# Mutating a minibinder against a DUF2796 protein

The starting design is a 65-residue minibinder that lays its third strand and its helix against strands of a DUF2796 domain-containing protein from Hyphomicrobiaceae.

Target sequence: MFTGLAAAIFVLVSPAAADEAQHRQLGPHVHGQGTLDIAIEGKKISMELVAPGMDIVGFEHIATTDAQKEAVEKAKAKLTDVLSVFKLPAAANCKADAANVESRKETHHPGDKDDDDDDKPGAPQHSEFHATYTITCDAPESVTGMETVYFTNFAGAQLLNVNVTTSKGQTQAQMTRAKPTLDLAGVM

Starting binder: MDVRVVVEHHEEGGRPYIRARIYRDGRLIRELRYRFPNYDSPDDFERNERNFRAFLRVTIRLVLQ

Here is the predicted structure of the unmutated complex.
Amino acid sequence: MFTGLAAAIFVLVSPAAADEAQHRQLGPHVHGQGTLDIAIEGKKISMELVAPGMDIVGFEHIATTDAQKEAVEKAKAKLTDVLSVFKLPAAANCKADAANVESRKETHHPGDKDDDDDDKPGAPQHSEFHATYTITCDAPESVTGMETVYFTNFAGAQLLNVNVTTSKGQTQAQMTRAKPTLDLAGVM
Amino acid sequence: MDVRVVVEHHEEGGRPYIRARIYRDGRLIRELRYRFPNYDSPDDFERNERNFRAFLRVTIRLVLQ
């Protein structure tokens, strides 16, 4: 008698909620999901990537073994080569000016001073990768899109939430393993 | 240099968003709108606030240099 209503509730809640509950069992972070923030002004592009350690190296704790530390250094080297990972149109003639990549403690706690939790017994010690980039493009108007091999390079990554601001507007989009592209034409 | 950032919480069609306006010397130089991708739980709101702060930081770093 509630077949239509129960089915609608099930579709809206059950599959997504179950997946998120499993990710919360692994940590306070959503595994497989990172963020890529992009600001464009004149010929300059600033980018910032934040991604869970599980996405990048396949484990979420701070690296302790030599093998884990080597995996972190290999991942940092890949992410440092920003234009090989996040490809911009050749017509834009872009050059990476700076790249800074680190693996750090994730500070994902509700509202309180997570920075002070490093000394608390039993606190989660999840890692995240944080990358900042500065890029100069000779023809920024030609930055009409991006293609990425991020998901090919990092098997744990499934989605990037992308935020873009330019002098002409902004966009919020997603890049995924199935569609690893970003359309920027409407804000360039 | 006088920098002021005005952050407001809004809603459009039931979706929360944050609007930030960045002023330099009284002139608006950039506006950001961050629409929450997920907003079902307190954790979603806290994650969105953190993600917005990161987006604002990237923006400020570039437009105020």
């Amino acid at each position: 008698m509630f077949t239509g209503l129960a089915a609608a509730i099930f579709v809206l809640v059950s599959p997504a909620a179950a997946d998120e509950a499993q990710h919360r069992q692994l940590g306070p972070h959503v595994h497989g999901q990172g963020t890529l923030d992009i600001a464009i002004e004149g010929k300059k592009i600033s980018m910032e990537l934040v991604a869970p350690g599980m996405d990048i190296v396949g484990f979420e704790h701070i690296a302790t073994t030599d093998a884990q530390k080597e995996a972190v250094e290999k991942a940092k080297a890949k992410l440092t080569d920003v234009l090989s990972v996040f490809k911009l149109p050749a017509a834009a003639n872009c050059k990476a000016d700076a790249a800074n990549v680190e693996s750090r403690k994730e500070t994902h706690h509700p509202g309180d001073k997570d920075d002070d939790d490093d000394d608390k017994p039993g606190a989660p010690q999840h890692s995240e990768f944080h990358a900042t980039y500065t890029i100069t493009c000779d023809a920024p108007e030609s930055v009409t899109g991006m293609e990425t091999v991020y998901f090919t390079n990092f098997a744990g990554a499934q989605l990037l939430n992308v935020n873009v601001t330019t002098s002409k507007g902004q966009t919020q989009a997603q890049m995924t393993r199935a569609k690893p592209t970003l359309d920027l034409a409407g804000v360039m | 240099m006088d920098v002021r950032v005005v952050v407001e919480h809004h809603e459009e069609g039931g979706r929360p968003y944050i609007r930030a306006r960045i002023y330099r010397d009284g002139r608006l130089i950039r506006e950001l709108r961050y629409r929450f991708p997920n907003y079902d739980s307190p954790d979603d709101f806290e994650r969105n606030e953190r993600n917005f702060r990161a987006f604002l930081r990237v923006t400020i770093r570039l437009v105020l240099q």

On the binder's strand, R33 and R35 form backbone hydrogen bonds to target Q170 and Q172, and R30 pairs with target E41. On its helix, F55, V58, T59 and L62 rest on the target's strands, while R57 and R61 form salt bridges with target E48.

All structures and changes in binding here come from computation, not measurement. Each variant is made from the current lead, initially the starting design.

## 1. R35->Q, E46->M, N51->D

Binder R35 bonds through its backbone to target Q172. On the helix, E46 grazes target H109, and N51 grazes target T35 and D37. For binding, is this variant an upgrade or a downgrade?

A predicted downgrade. Q35 keeps the backbone bond, M46 brushes target G27, and the pose shifts. D51 puts a negative charge near target D37, which may contribute.

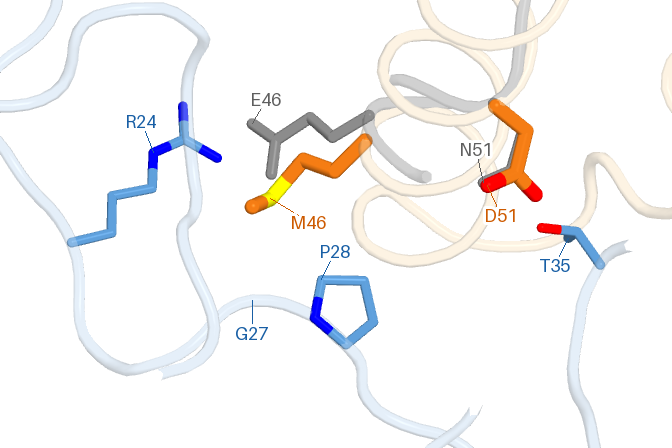
Binder E46->M and N51->D (old side chains gray, new orange) with target R24, G27, P28 and T35 (blue). In every panel, a dashed line is a polar contact in that particular model; the text goes by what most predictions agree on, which may be fewer bonds.

## 2. L32->Q, Y34->H, F55->L

Strand residue L32 rests on target T165, and Y34 on target N163 and Q172. Helix residue F55 covers target D37 and N163 through T165. Is this variant affinity-enhancing, affinity-reducing or neutral?

Strongly affinity-reducing, by prediction, with no reliable pose. Each mutation removes nonpolar surface from the interface, a plausible shared cause.

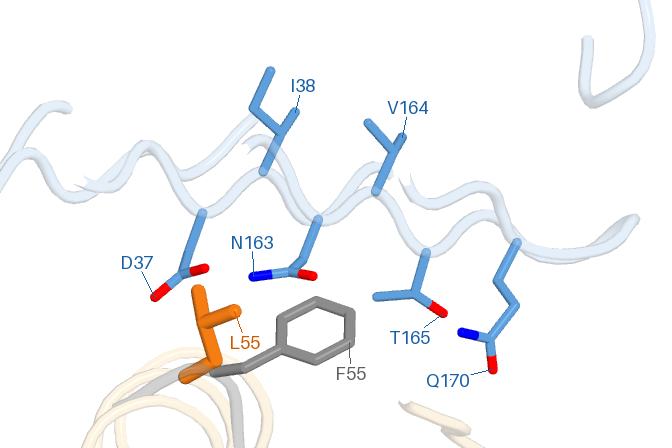
Binder F55->L with target D37, N163, V164 and T165.

## 3. R50->K, F55->V, L62->N

On the helix, R50 skims target H29 and V50, F55 covers the patch around target N163, and L62 lies against target A39, I40, E41, K44 and S46. How does the variant compare with the current lead?

It is predicted to bind far worse. K50 has no steady partner, and V55 keeps only target N163 and T165. N62 gains hydrogen bonds to target A39, K44 and S46, but the binder shifts and its L32 leaves target T165. The new bonds apparently cannot replace the lost packing.

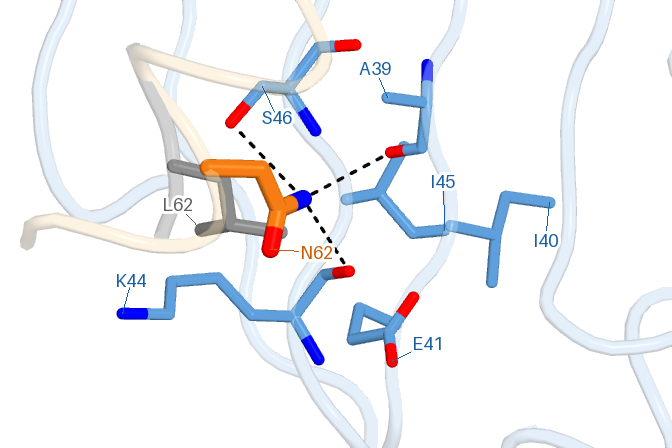
Binder L62->N with target A39, E41, K44 and S46.

## 4. L32->H, D43->E, E46->D

Strand residue L32 sits on target T165. On the helix, D43 has no steady contact and E46 just reaches target H109. Do these mutations leave binding better or worse?

Much worse in the prediction, which finds no dependable placement. Both helix mutations keep their charge, so suspicion falls on the polar histidine replacing leucine, though its effect is not isolated.

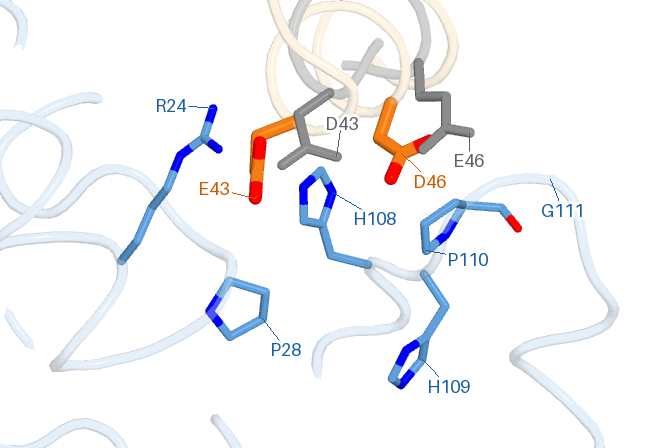
Binder E46->D and D43->E with target H108, H109, P110 and G111.

## 5. A54->H, F55->H, V58->K

These helix residues surround target D37. A54 also grazes target E48, F55 covers target N163 through T165, and V58 meets target S46 and E48. Is this an upgrade or a downgrade?

A large predicted downgrade, with the pose uncertain. Lysine might seem suited to the nearby acids, but three polar replacements probably disrupt a closely fitted helix face.

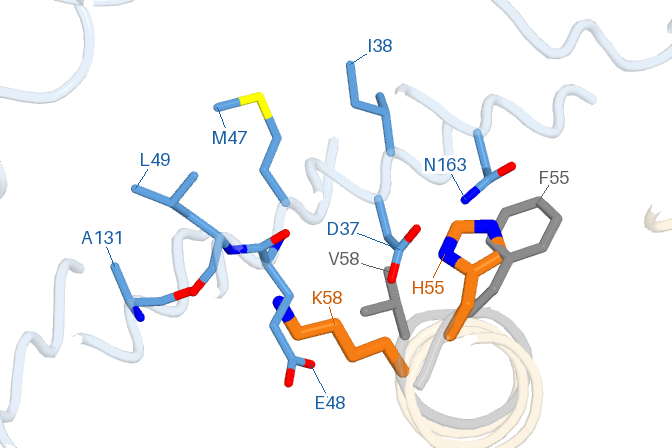
Binder F55->H and V58->K with target D37, I38, E48 and N163.

## 6. I22->V, F55->W, I60->L

Binder I22, on the second strand, and I60, on the helix, make no steady target contact. F55 lies over target D37 and N163 through T165. Does this variant enhance affinity, reduce it or leave it alone?

It sharply reduces predicted affinity, and no trustworthy pose is available to explain why. The isoleucine mutations could disturb the binder's own packing, so tryptophan cannot be judged from this variant alone.

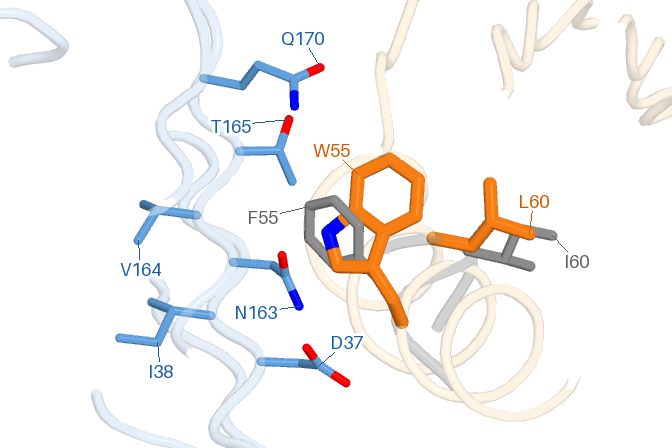
Binder F55->W and I60->L with target D37, I38, N163 and Q170.

## 7. R35->P, E46->D, V58->M

Binder R35 makes a backbone bond to target Q172, E46 brushes target H109, and V58 fits against target D37, S46 and E48. Following these mutations, how does binding compare with the current lead?

It is computed to be far worse, without a settled pose. Proline lacks a backbone amide hydrogen and may spoil strand pairing, while methionine may be too long for valine's space.

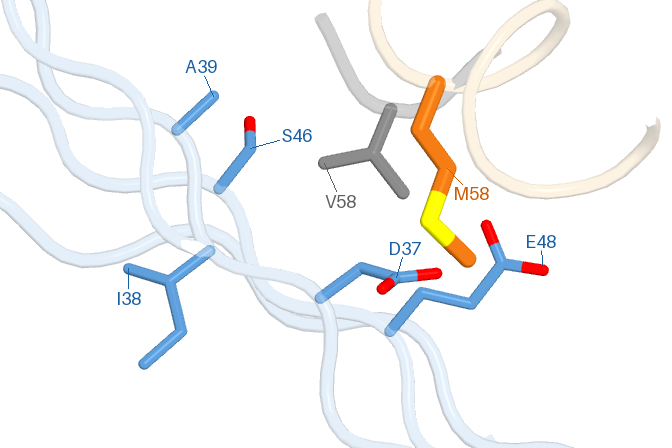
Binder V58->M with target D37, S46 and E48.

## 8. R35->A, E46->H, V63->A

Strand residue R35 bonds to target Q172, while helix residues E46 and V63 lightly touch target H109 and E41, respectively. Is binding left better or worse?

Far worse, the prediction says, and the binder's position is unclear. The old contacts, being light or made by backbone, do not explain so large a loss.

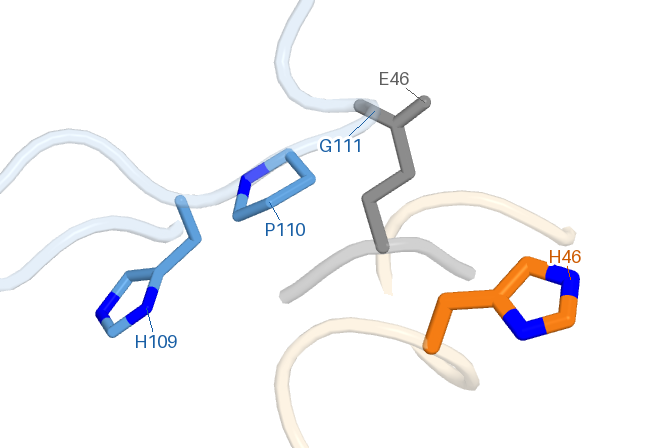
Binder E46->H with target H109, P110 and G111.

## 9. D43->E, F45->Y, F55->W

Helix residues D43 and F45 have no steady target partners. F55 covers target D37 and N163 through T165, with a backbone hydrogen bond to that aspartate. Is this variant an upgrade or a downgrade?

A predicted upgrade, and it becomes the current lead. W55 keeps those contacts, reaches target Q170 and hydrogen-bonds to the backbone of target I38 and N163, though binder V58 loses target D37. E43 and Y45 still lack steady contacts. Tryptophan's larger ring and NH donor are the likeliest cause, suggesting that variant 6 suffered from its other mutations.

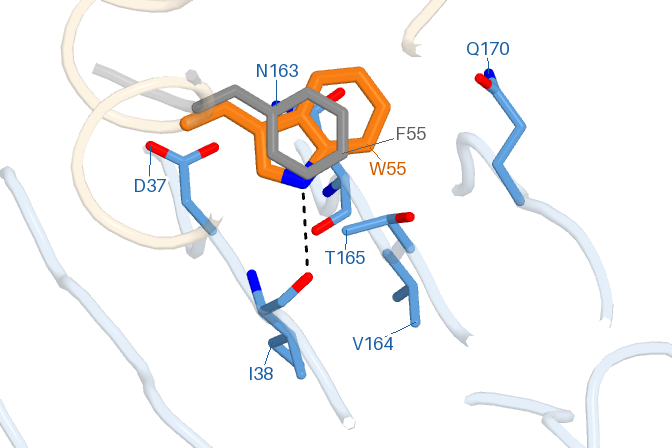
Binder F55->W with target D37, I38, N163, V164, T165 and Q170.

## 10. L32->H, E43->L, E46->S

Binder L32 leans on target T165, E43 has no lasting contact, and E46 skims target H108 and H109. Is this variant affinity-enhancing, affinity-reducing or neutral?

Heavily affinity-reducing as modelled, with no convincing pose. Histidine at binder position 32 again accompanies a large loss, supporting a role for leucine, although position 46 changes both times too.

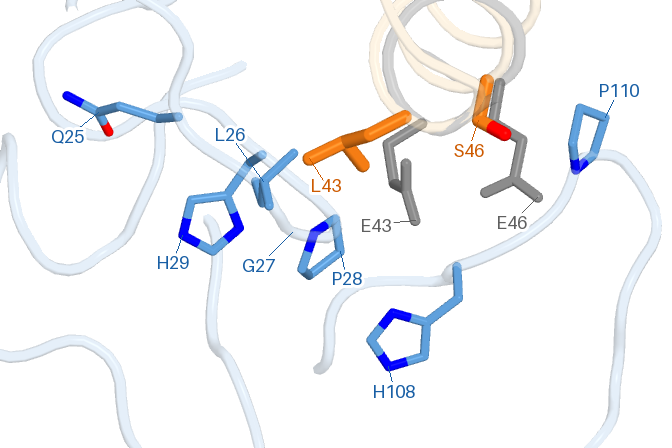
Binder E46->S and E43->L with target L26, P28, H29 and H108.

## 11. R50->E, A54->G, V63->L

In the current lead's helix, R50 forms a salt bridge with target E106, A54 grazes target D37 and E48, and V63 rests on target E41. How does the variant's binding compare?

It is predicted to bind better and becomes the current lead. The pose shifts, E50 has no steady contact, and G54 and L63 keep their predecessors' partners. The contacts do not explain the gain, given the lost salt bridge; perhaps glycine lets the helix settle more comfortably.

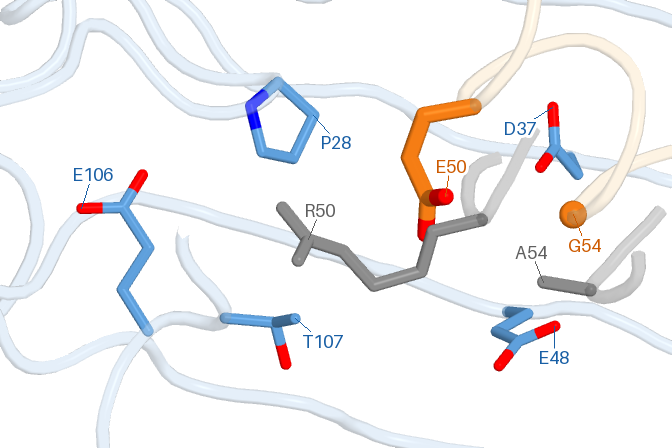
Binder R50->E and A54->G with target D37, E48 and E106.

## 12. R30->D, R35->S, E46->S

Binder R30 pairs with target E41, hydrogen-bonds to target T165 and lies on T166. Binder R35 bonds to target Q172, and E46 now rests on target H109. Do these mutations leave binding better or worse?

Much worse by computation, with the pose unresolved. Aspartate is shorter than arginine and would be expected to repel target E41, a likely contributor.

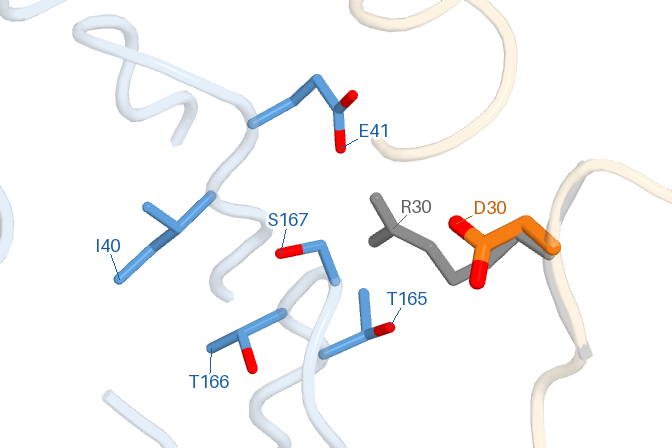
Binder R30->D with target E41, T165 and T166.

## 13. R30->H, N51->I, L63->R

Binder R30 and L63 both meet target E41, by salt bridge and packing respectively, while N51 brushes target T35 and D37. Is this an upgrade or a downgrade?

A steep predicted downgrade. H30 keeps only the bond to target T165, I51 presses on target T35, and R63 takes over the salt bridge. The binder shifts, and its R47 loses target V30. Relocating the bridge seems not to replace everything R30 provides.

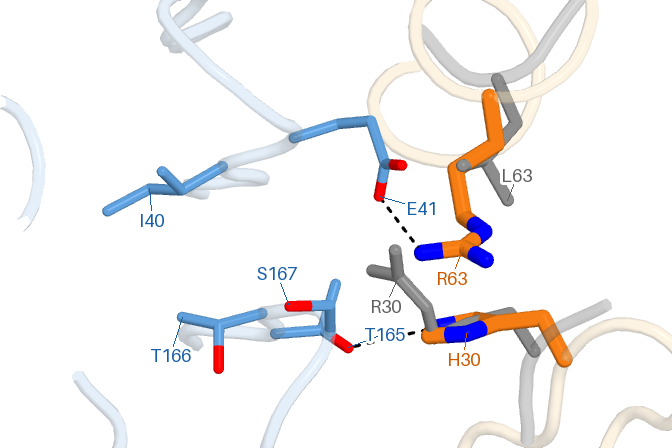
Binder R30->H and L63->R with target E41, T165 and T166.

## 14. R47->K, V58->G, L63->M

Along the helix, R47 lies on target L26 and V30, V58 on target D37, S46 and E48, and L63 on target E41. Is affinity enhanced, reduced or unchanged?

Predicted affinity is greatly reduced. K47 forms salt bridges with target E106 and E128, and M63 keeps target E41, but G58 only grazes target S46. In the shifted pose, binder W55 loses hydrogen bonds to target D37 and N163 and contact with Q170. Removing valine may unseat the helix, or lysine may draw it aside.

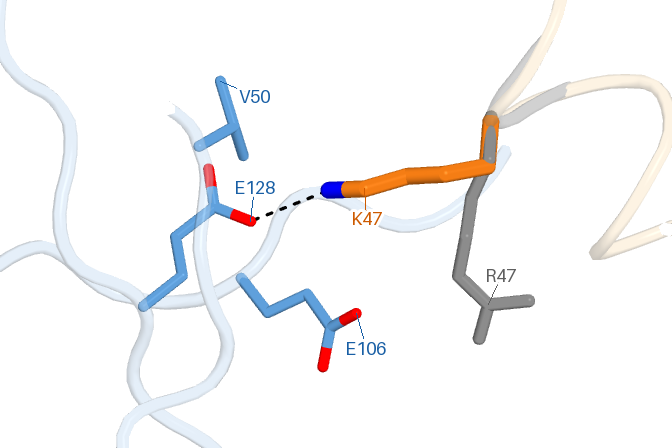
Binder R47->K with target V50, E106 and E128.

## 15. R35->N, N38->D, L62->A

Binder R35 bonds to target Q172, loop residue N38 has no steady partner, and L62 covers target A39 through E41, K44 and S46. How does the variant compare with the current lead?

It is predicted to bind comparably and is not carried forward. N35 adds a hydrogen bond to target Q172, while A62 only skims its patch. The pose shifts, and binder W55 loses its bond to target I38. Gains may offset losses, or leucine may matter less than its contacts suggest.

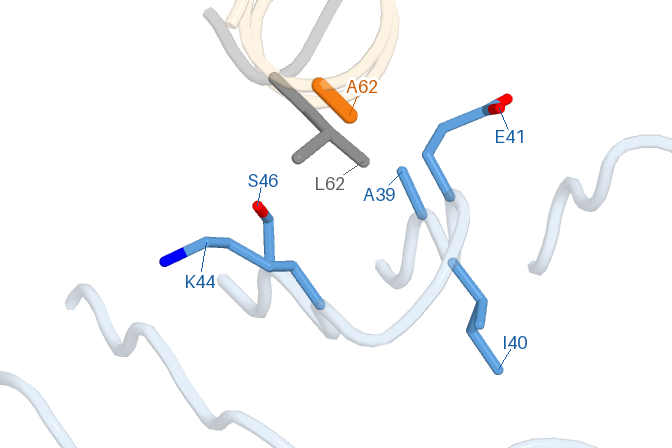
Binder L62->A with target A39, I40, E41, K44 and S46.

## 16. R30->E, R33->G, Q65->M

On the strand, R30 pairs with target E41 and R33 makes a backbone bond to target Q170. The binder's terminal Q65 brushes target K44 and S46. Is binding left better or worse?

Far worse in the model, with no credible pose. Glutamate probably repels target E41, and flexible glycine may loosen the strand.

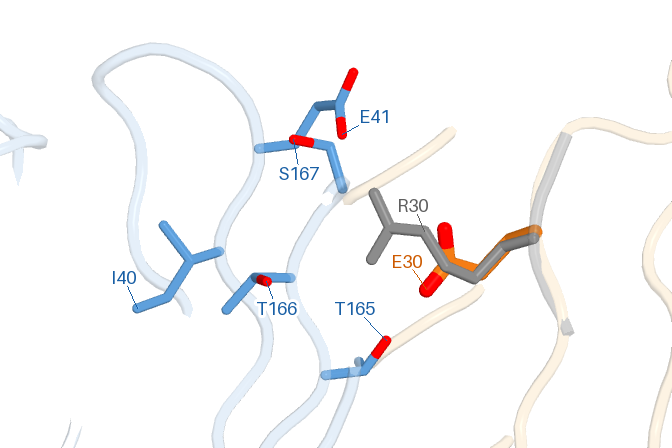
Binder R30->E with target E41, T165 and T166.

## 17. Y34->L, G54->D, V58->G

Strand residue Y34 rests on target N163. On the helix, G54 grazes target D37 and E48, and V58 sits against both and target S46. Is this an upgrade or a downgrade?

A major predicted downgrade. L34 and G58 make only glancing contacts, and D54 presses against the like-charged target E48. The binder shifts, and its W55 loses hydrogen bonds to target D37 and N163, as in variant 14. That shared loss suggests V58 helps position W55, and repulsion probably adds to the cost.

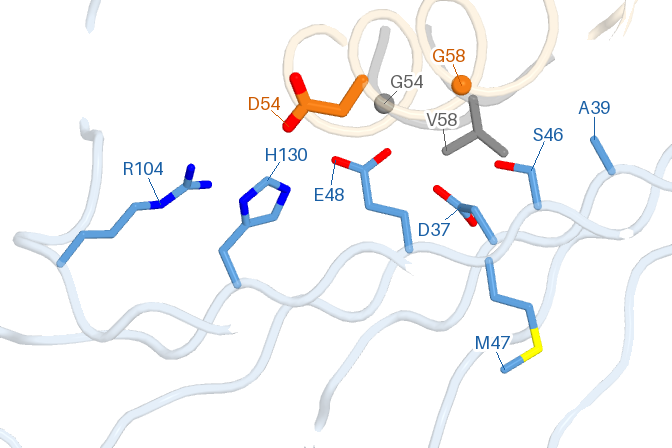
Binder V58->G and G54->D with target D37, S46 and E48.

## 18. R35->N, N51->Y, L62->A

Binder R35 bonds to target Q172, N51 lightly touches target T35 and D37, and L62 covers the patch around target A39. Is this variant affinity-enhancing, affinity-reducing or neutral?

Affinity-reducing, by prediction. N35 and A62 behave as in variant 15, while Y51 settles on target P28 and T35 in a shifted pose. Bulky tyrosine is the likelier cause of the difference, though this variant also lacks N38->D.

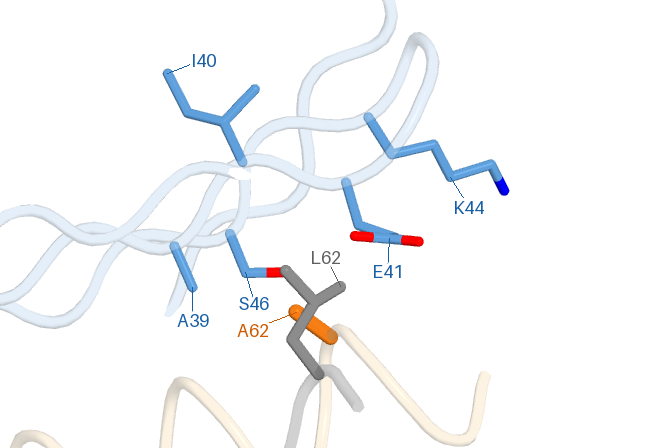
Binder L62->A with target A39, E41, K44 and S46.

## The resulting design

Variant 11 is the best overall and is predicted to bind far better than the start. It carries D43->E, F45->Y, R50->E, A54->G, F55->W and V63->L.

Final binder: MDVRVVVEHHEEGGRPYIRARIYRDGRLIRELRYRFPNYDSPEDYERNEENFRGWLRVTIRLLLQ

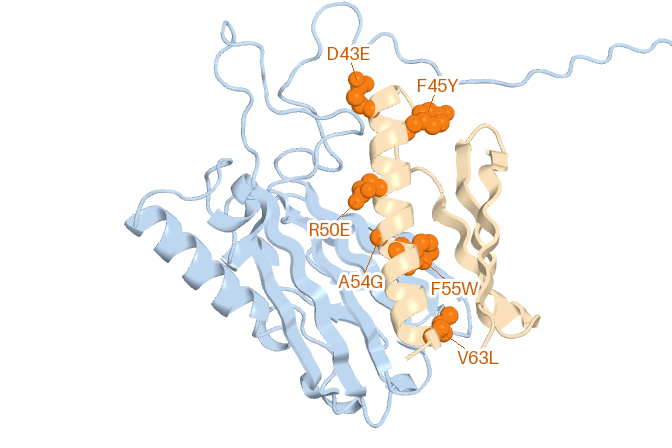
The final complex, with the target pale blue, the binder pale orange and side chains that differ from the start as orange spheres.

## What this target wants

The predictions favor a binder strand bonded by its backbone to target Q170 and Q172, beside a closely fitted helix. Because mutations come in groups, preferences at single positions are inferences.

On the binder's strand, they favor arginine at 30 to meet target E41, leucine at 32 over target T165, and tyrosine at 34 over target N163. Positions 33 and 35 supply the backbone bonds.

On its helix, they favor tryptophan at 55 for both packing and hydrogen bonds, supported by compact valine at 58 and a tiny residue at 54. R47 rests on target L26 and V30, R57 pairs with target E48, and leucines at 62 and 63 lie around target E41, although alanine at 62 is tolerated in one combination.

The predictions disfavor acids at binder positions 30 and 54, polar replacements at 32, smaller residues at 55, glycine at 58, and proline or glycine in the pairing strand. Extra salt bridges or hydrogen bonds appear to be a poor trade for disturbing the contacts of R30, W55 and V58.